The binder covered a mainly helical surface of a type II toxin-antitoxin system RelE/ParE family toxin from Salegentibacter maritimus. Hydrophobic and charged side chains lay together along the target's helices, with a short stretch of strand beside them. All structures and outcomes here were computed, with no affinity measurement behind them.

Target sequence: MSYKIIVKPLAEQDISETVKWFYSHATHLTELFLKEISKSMEILKENPEHYQKRYNSIRVCFTEKFPFGIYYTIENNIVFVHAVLHTKRDPKVGTDRA

Starting design, an 83-residue minibinder: DEEEEEIEELKKEIKRLFKRFLRLLRKLEGKDDKEIDEIVKKAAVATIIILFGDDDDPSRIRRAKRILKEAIAILKKVLEKER

Predicted complex (target, then binder):
Amino acid sequence: MSYKIIVKPLAEQDISETVKWFYSHATHLTELFLKEISKSMEILKENPEHYQKRYNSIRVCFTEKFPFGIYYTIENNIVFVHAVLHTKRDPKVGTDRA
Amino acid sequence: DEEEEEIEELKKEIKRLFKRFLRLLRKLEGKDDKEIDEIVKKAAVATIIILFGDDDDPSRIRRAKRILKEAIAILKKVLEKER
Repeated sequence: MSYKIIVKPLAEQDISETVKWFYSHATHLTELFLKEISKSMEILKENPEHYQKRYNSIRVCFTEKFPFGIYYTIENNIVFVHAVLHTKRDPKVGTDRA
Repeated sequence: DEEEEEIEELKKEIKRLFKRFLRLLRKLEGKDDKEIDEIVKKAAVATIIILFGDDDDPSRIRRAKRILKEAIAILKKVLEKER
């Protein structure tokens, strides 16, 4: 079973800013970040309920090799990605967007 | 039916181009070229949205492909200058 993923504007901005930061400061990590995000998105398409709810209806998928969390909700077979944040960021930044 | 085959072929091509894009990014290790920051950002985001969002609009998929091709071309030029 495959879910539709919608990346919301603020989450898109999170990815953009992270890519820009890595490209400018640690270019080799840009590729790794994109691979880790892509891998996590594929998991969410197939099994978004695998990750537990952490903040009401909001779930967080932590990337395996990178300290990032993908904050998302599930509604009617659609995964809404609200934030992609470094794990040291206050979770409230992502959860307030839902 | 024929539109569905076109979309699938476009997504396959974007996957291939994305792998090439990532390889070029890895070769740029440590380089700081602010002129390409924006195109790298656009290509990365466009690709993630198209490949993993359930998008079946061919015009949006073609736009993502064009952006990715542009980013690849620019990265190749930057790498050639650094030889």

Each candidate carried one or more swaps in the binder and was compared with the reference, meaning the best design up to that point.

## Candidate 1: F18R and E29K

With F18R and E29K made together, binding would probably be compromised. Binder Phe18, in the first helix, had grazed target Leu34 and Ser38, while Glu29, in a loop, had grazed target Thr27 and His28. The candidate could not be placed reliably on the target, and neither swap could be singled out as the cause.

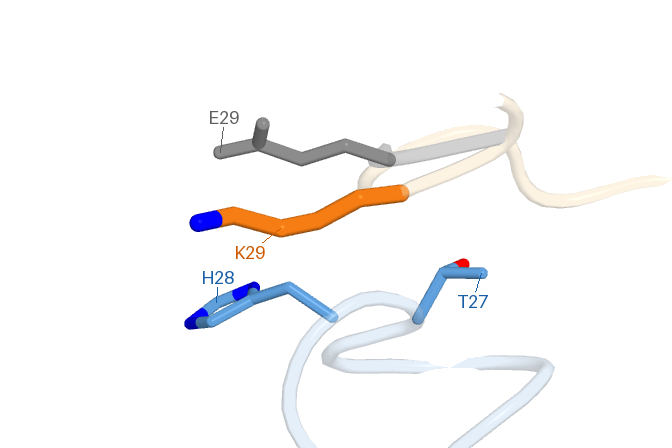
E29K near target Thr27 and His28, with the candidate laid onto the earlier pose (old side chain gray, new one orange, target residues blue). These views use one predicted model apiece and draw its polar contacts as dashes; the text goes by what most predictions agree on, which may be fewer bonds.

## Candidate 2: D56R

Predicted affinity after D56R: essentially unchanged. Neither aspartate nor arginine at this loop position made lasting contact with the target, which may be why reversing the charge mattered so little. The starting design remained the reference.

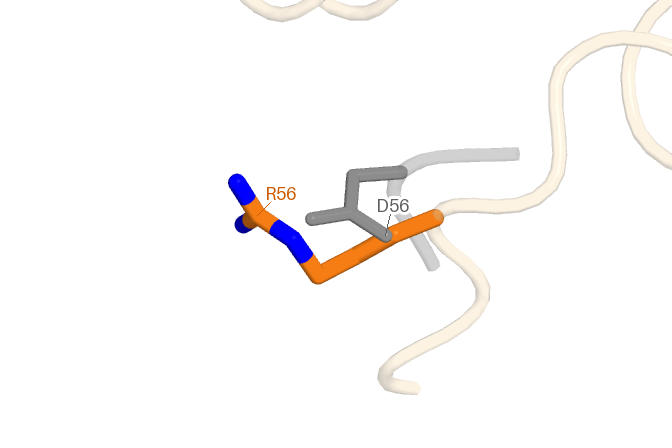
D56R, with no target residue near enough to be drawn.

## Candidate 3: E29K and D54S

Flag on E29K with D54S: a predicted affinity gain. Binder Lys29 had no stable partner, and loop residue Ser54 rested against target Lys4 as Asp54 had. Elsewhere, binder Arg26 gained packing against target Glu31, and binder Lys41 no longer sat close to the like charge of target Lys20. The credit could not be divided between the swaps, and both entered the reference.

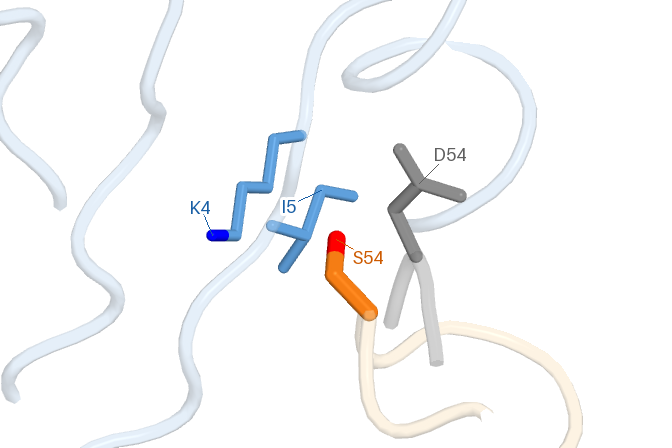
D54S beside target Lys4 and Ile5.

## Candidate 4: L75K

L75K drew a predicted call of reduced binding. Binder Leu75, in the third helix, had only brushed target Tyr23, yet with lysine no dependable complex emerged. So light a contact hardly explained this; the leucine may have helped hold the binder's own helices together.

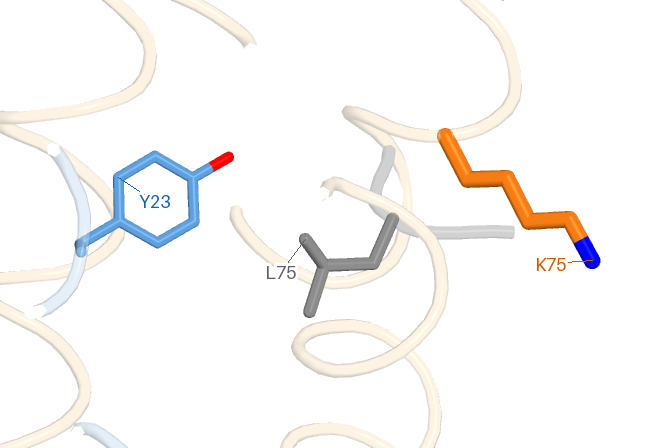
L75K near target Tyr23.

## Candidate 5: F52L

If F52L were made, binding would probably suffer. Binder Phe52, in the second helix, had lain against target Ser38, Met41 and Glu42. Leucine kept Ser38 and Met41 but lost Glu42, suggesting that it covered the patch less fully than the flat ring. A new salt bridge from binder Arg26 to target Glu31 did not compensate.

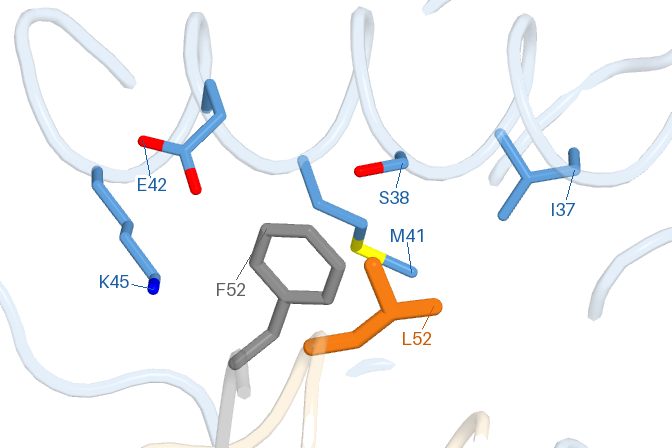
F52L among target Ile37, Ser38, Met41, Glu42 and Lys45.

## Candidate 6: R26F

Modelled affinity after R26F: reduced. Binder Arg26, in the first helix, had packed against target Glu31 and, in some models, formed a salt bridge with it. With phenylalanine the binder's placement became uncertain, perhaps because an uncharged ring was a poor partner for that acidic side chain.

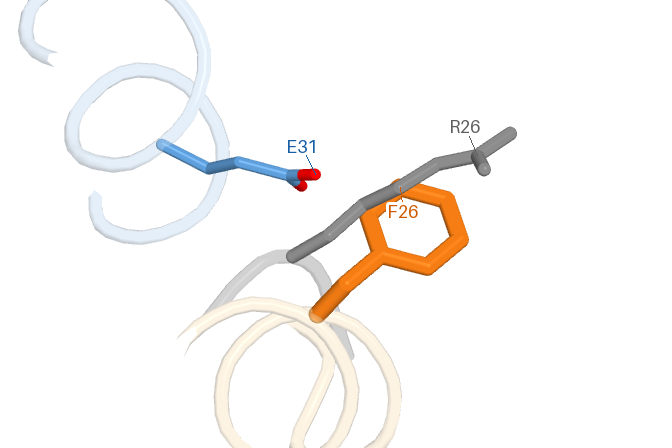
R26F beside target Glu31.

## Candidate 7: D37A

Flag on D37A: a large predicted affinity gain. Binder Asp37, in the second helix, had packed against target Tyr23 and hydrogen-bonded to target Ser24. Alanine gave up the bond but kept the packing. Binder Glu38 gained a salt bridge to target Lys20, binder Lys41 packed against that same lysine, and binder Ser54 gained a hydrogen bond to the backbone of target Ile5.

A small, nonpolar residue that favors helices plausibly let the binder seat better against the tyrosine. D37A joined the reference.

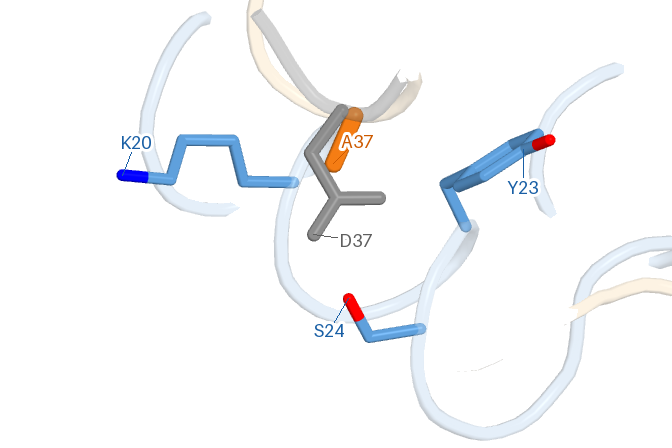
D37A with target Lys20, Tyr23 and Ser24.

## Candidate 8: F52I

For F52I, the predicted call was sharply reduced binding. Like leucine, isoleucine stayed on target Ser38 and Met41 and lost Glu42, although it also reached target Val7. This again suggested that the site preferred a broad aromatic ring to a smaller aliphatic side chain.

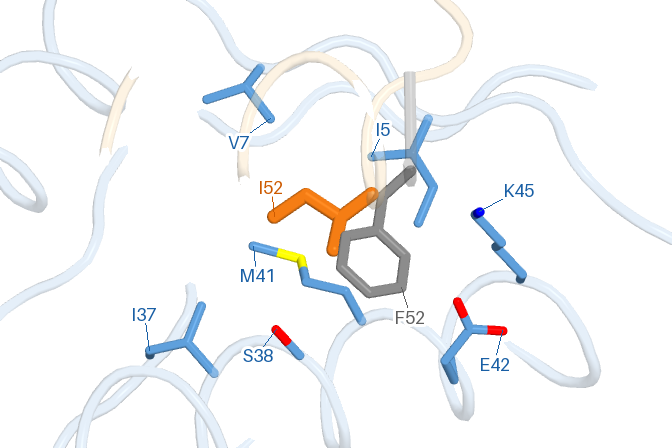
F52I with target Val7, Ser38, Met41, Glu42 and their neighbors.

## Candidate 9: E38L

If E38L were made, binding would probably be much the same. In the second helix, binder Glu38's salt bridge with target Lys20 gave way to leucine packing against that residue. Lysine's long hydrocarbon stem can accept a nonpolar neighbor, so the trade may have been even. The reference kept Glu38.

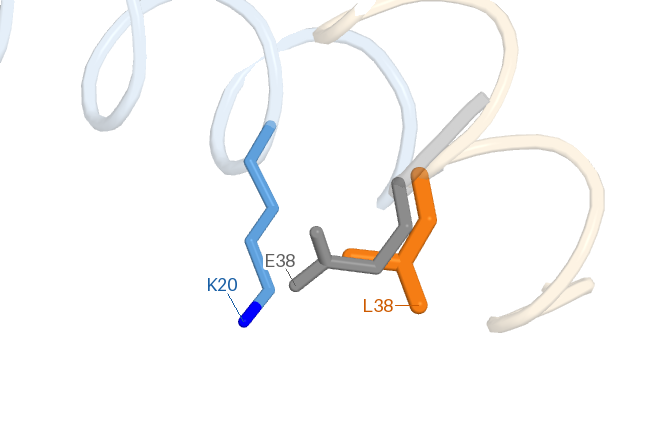
E38L beside target Lys20.

## Candidate 10: I48R

Expected affinity after I48R: greatly reduced. Binder Ile48, in the second helix, had lightly touched target Ile15, Leu34 and Ile37. Arginine left the model without a trustworthy binding position, likely because a long, charged side chain fitted badly among those hydrophobic residues.

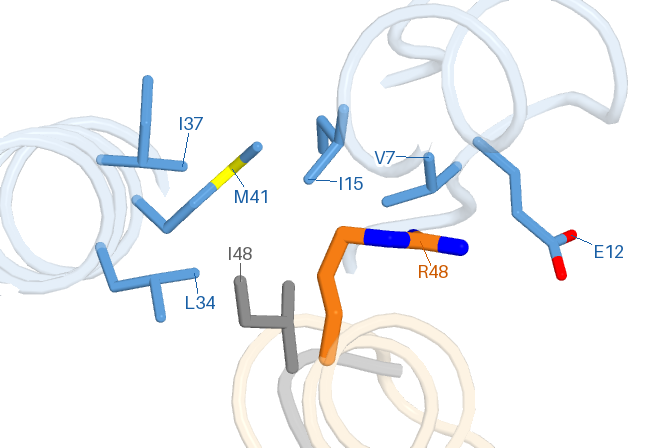
I48R among target Val7, Glu12, Ile15, Leu34, Ile37 and Met41.

## Candidate 11: K41Y

Flag on K41Y: a large predicted affinity loss. Binder Lys41, in the second helix, had packed against target Ser16 and Lys20, with its positive charge close to the latter's. Tyrosine removed that repulsion and added contact with target Val19. However, the Glu38 salt bridge to target Lys20 disappeared, as did the packing of binder Leu25 on target Tyr23 and binder Ile49 on target Val7. The bulky ring may have pushed the binder out of position.

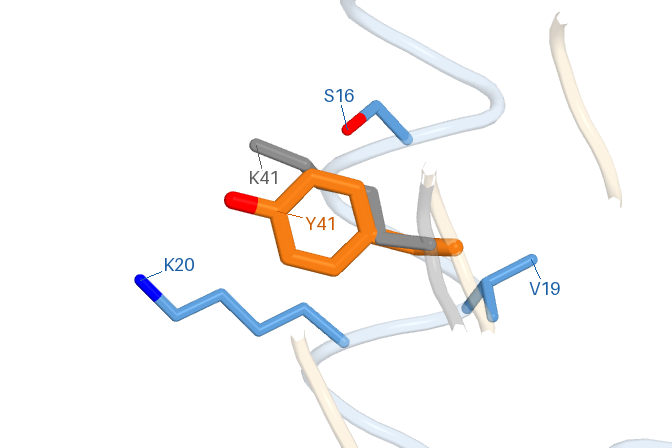
K41Y with target Ser16, Val19 and Lys20.

## Candidate 12: S54W

The predicted call on S54W was weaker binding. Binder Ser54 had packed against target Lys4 and hydrogen-bonded to the backbone of target Ile5 through both its own backbone and its side chain. Tryptophan kept the Lys4 contact and the bond between backbones, and reached target Ile6, but lost the side-chain bond. Binder Leu25 also left target Tyr23, and binder Val45 left target Ile15. Extra surface apparently could not replace a well-placed hydroxyl.

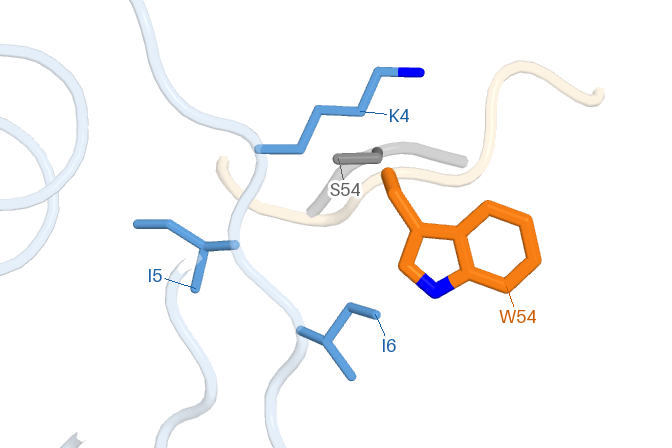
S54W beside target Lys4, Ile5 and Ile6.

## Candidate 13: S54V

If S54V were made, binding would probably be impaired. Valine made the same contacts as tryptophan, with the same losses, and a new backbone hydrogen bond from binder Phe52 to target Ile5 did not make up for them. Since valine is much smaller, the missing hydroxyl seemed a likelier shared cause than bulk alone.

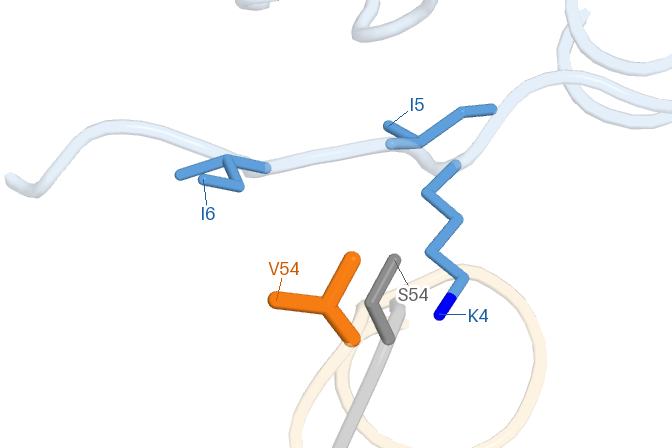
S54V beside target Lys4, Ile5 and Ile6.

## Candidate 14: G53Y

Computed affinity after G53Y: much lower. Binder Gly53, in the loop after the second helix, had just skimmed target Ile5, and the tyrosine version yielded no reliable complex. Glycine takes little room and allows unusual backbone angles, either of which the loop may have needed beside the target strand.

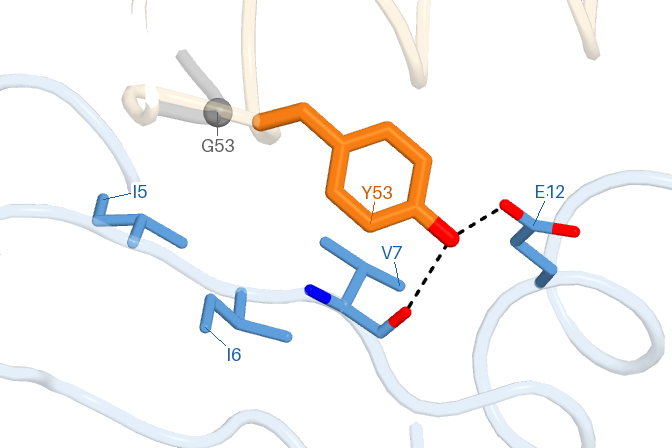
G53Y near target Ile5, Ile6, Val7 and Glu12.

## Candidate 15: L25V and S54L

Flag on L25V with S54L: a large predicted affinity loss. In the binder's first helix, position 25 moved from target Tyr23 to Thr30. Leu54 lost the serine's packing on target Lys4 and its hydrogen bonds to Ile5, which it now only brushed. This fitted the other nonpolar swaps at 54, but either change could have contributed.

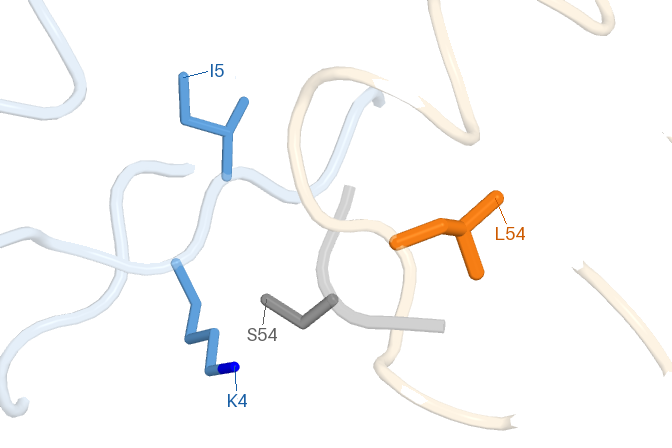
S54L near target Lys4 and Ile5.

## Candidate 16: A37S

A37S came back with a predicted call of reduced binding. Serine still packed against target Tyr23, but binder Leu25 lost its contact with that ring. With both aspartate and serine trailing alanine, the position seemed to prefer a nonpolar, helix-favoring residue; small size alone was not enough.

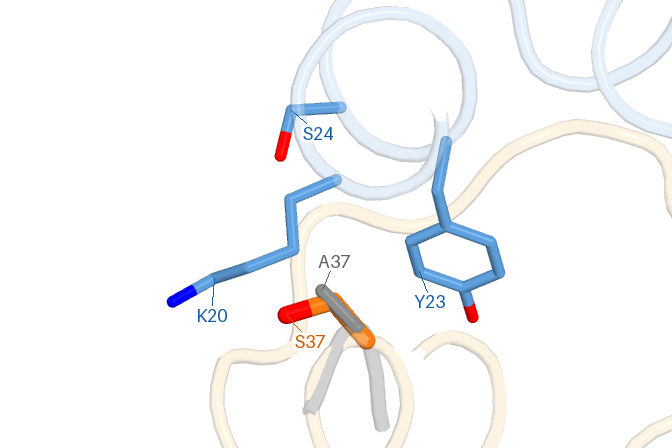
A37S with target Lys20, Tyr23 and Ser24.

## Candidate 17: K41A

If K41A were made, binding would probably improve. Alanine kept contact with target Ser16 and Lys20, added Val19, and removed the positive charge beside Lys20. Binder Leu25 gained target Thr30 and Glu31, although binder Ala44 lost target Val19, binder Ile49 lost target Val7, and binder Arg26 came near the like charge of target Lys35.

Tyrosine had also removed the charge, so alanine's small size probably mattered as well. K41A was carried into the reference.

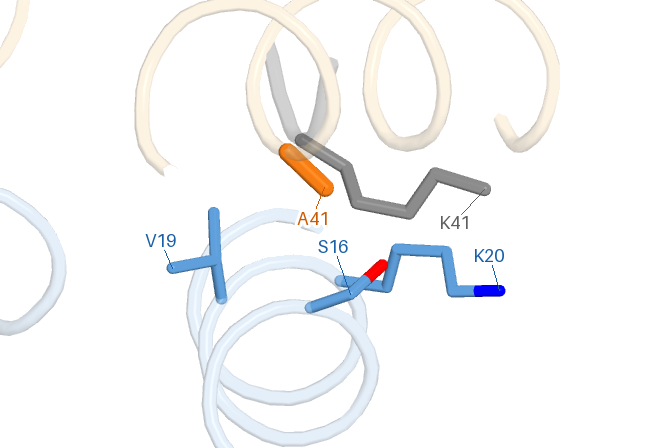
K41A with target Ser16, Val19 and Lys20.

## Candidate 18: G30Q and F52I

Predicted affinity after G30Q with F52I: greatly reduced. Binder loop residue Gly30 had grazed target Thr27, whereas Gln30 made a backbone hydrogen bond to target Tyr23. Ile52 held target Met41 and reached Ile5, but lost Ser38 and Glu42. Binder Leu25 also came away from target Tyr23, Thr30 and Glu31. F52I alone had fared very poorly on an earlier reference, so it was the likelier cause, and the effect of G30Q remained unknown.

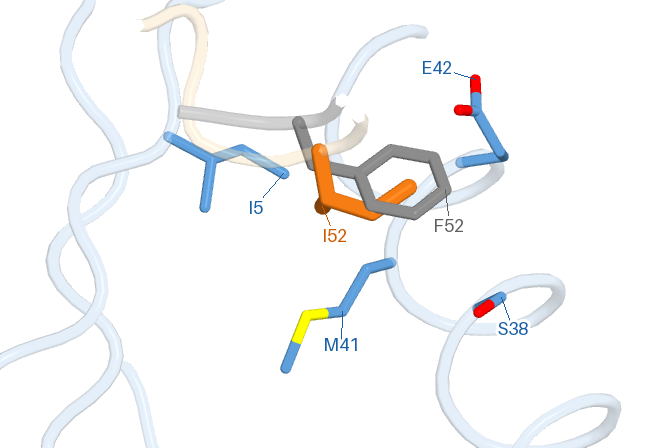
F52I with target Ile5, Ser38, Met41 and Glu42.

## The final design and the target's preferences

Candidate 17 was the best design overall, carrying E29K, D37A, K41A and D54S. Its interface was modelled with confidence, and it was predicted to bind far better than the starting design.

Final sequence: DEEEEEIEELKKEIKRLFKRFLRLLRKLKGKDDKEIAEIVAKAAVATIIILFGSDDDPSRIRRAKRILKEAIAILKKVLEKER

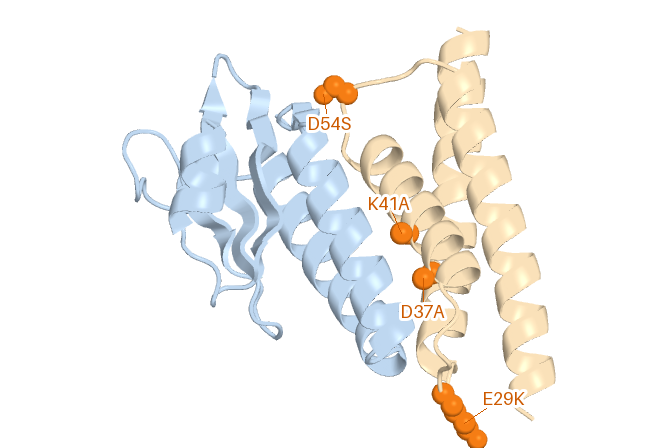
The final complex, with the target pale blue, the binder pale orange and the side chains that differ from the start as orange spheres.

The predictions favored a second helix with small, nonpolar residues facing target Ser16, Val19, Lys20 and Tyr23, specifically alanine at binder positions 37 and 41. Further along, they favored hydrophobic Ile48 near target Ile15, Leu34 and Ile37, and aromatic Phe52 across target Ser38, Met41 and Glu42. In the following loop, Gly53 and Ser54 suited the target strand, with the serine hydrogen-bonding to Ile5.

In the first helix, binder Leu25 lay against target Tyr23, Thr30 and Glu31, and Arg26 was preferred to phenylalanine beside that glutamate. Binder Leu22, Leu28, Ile36, Val40, Ala44, Val45 and Ile49 supplied further packing but were never varied. Positions 38 and 56 tolerated the swaps tried.

The predictions argued against polar residues at binder position 37, lysine or a bulky ring at 41, positive charge at 48 or 75, aliphatic replacements at 52, a large side chain at 53, and nonpolar replacements for the serine at 54.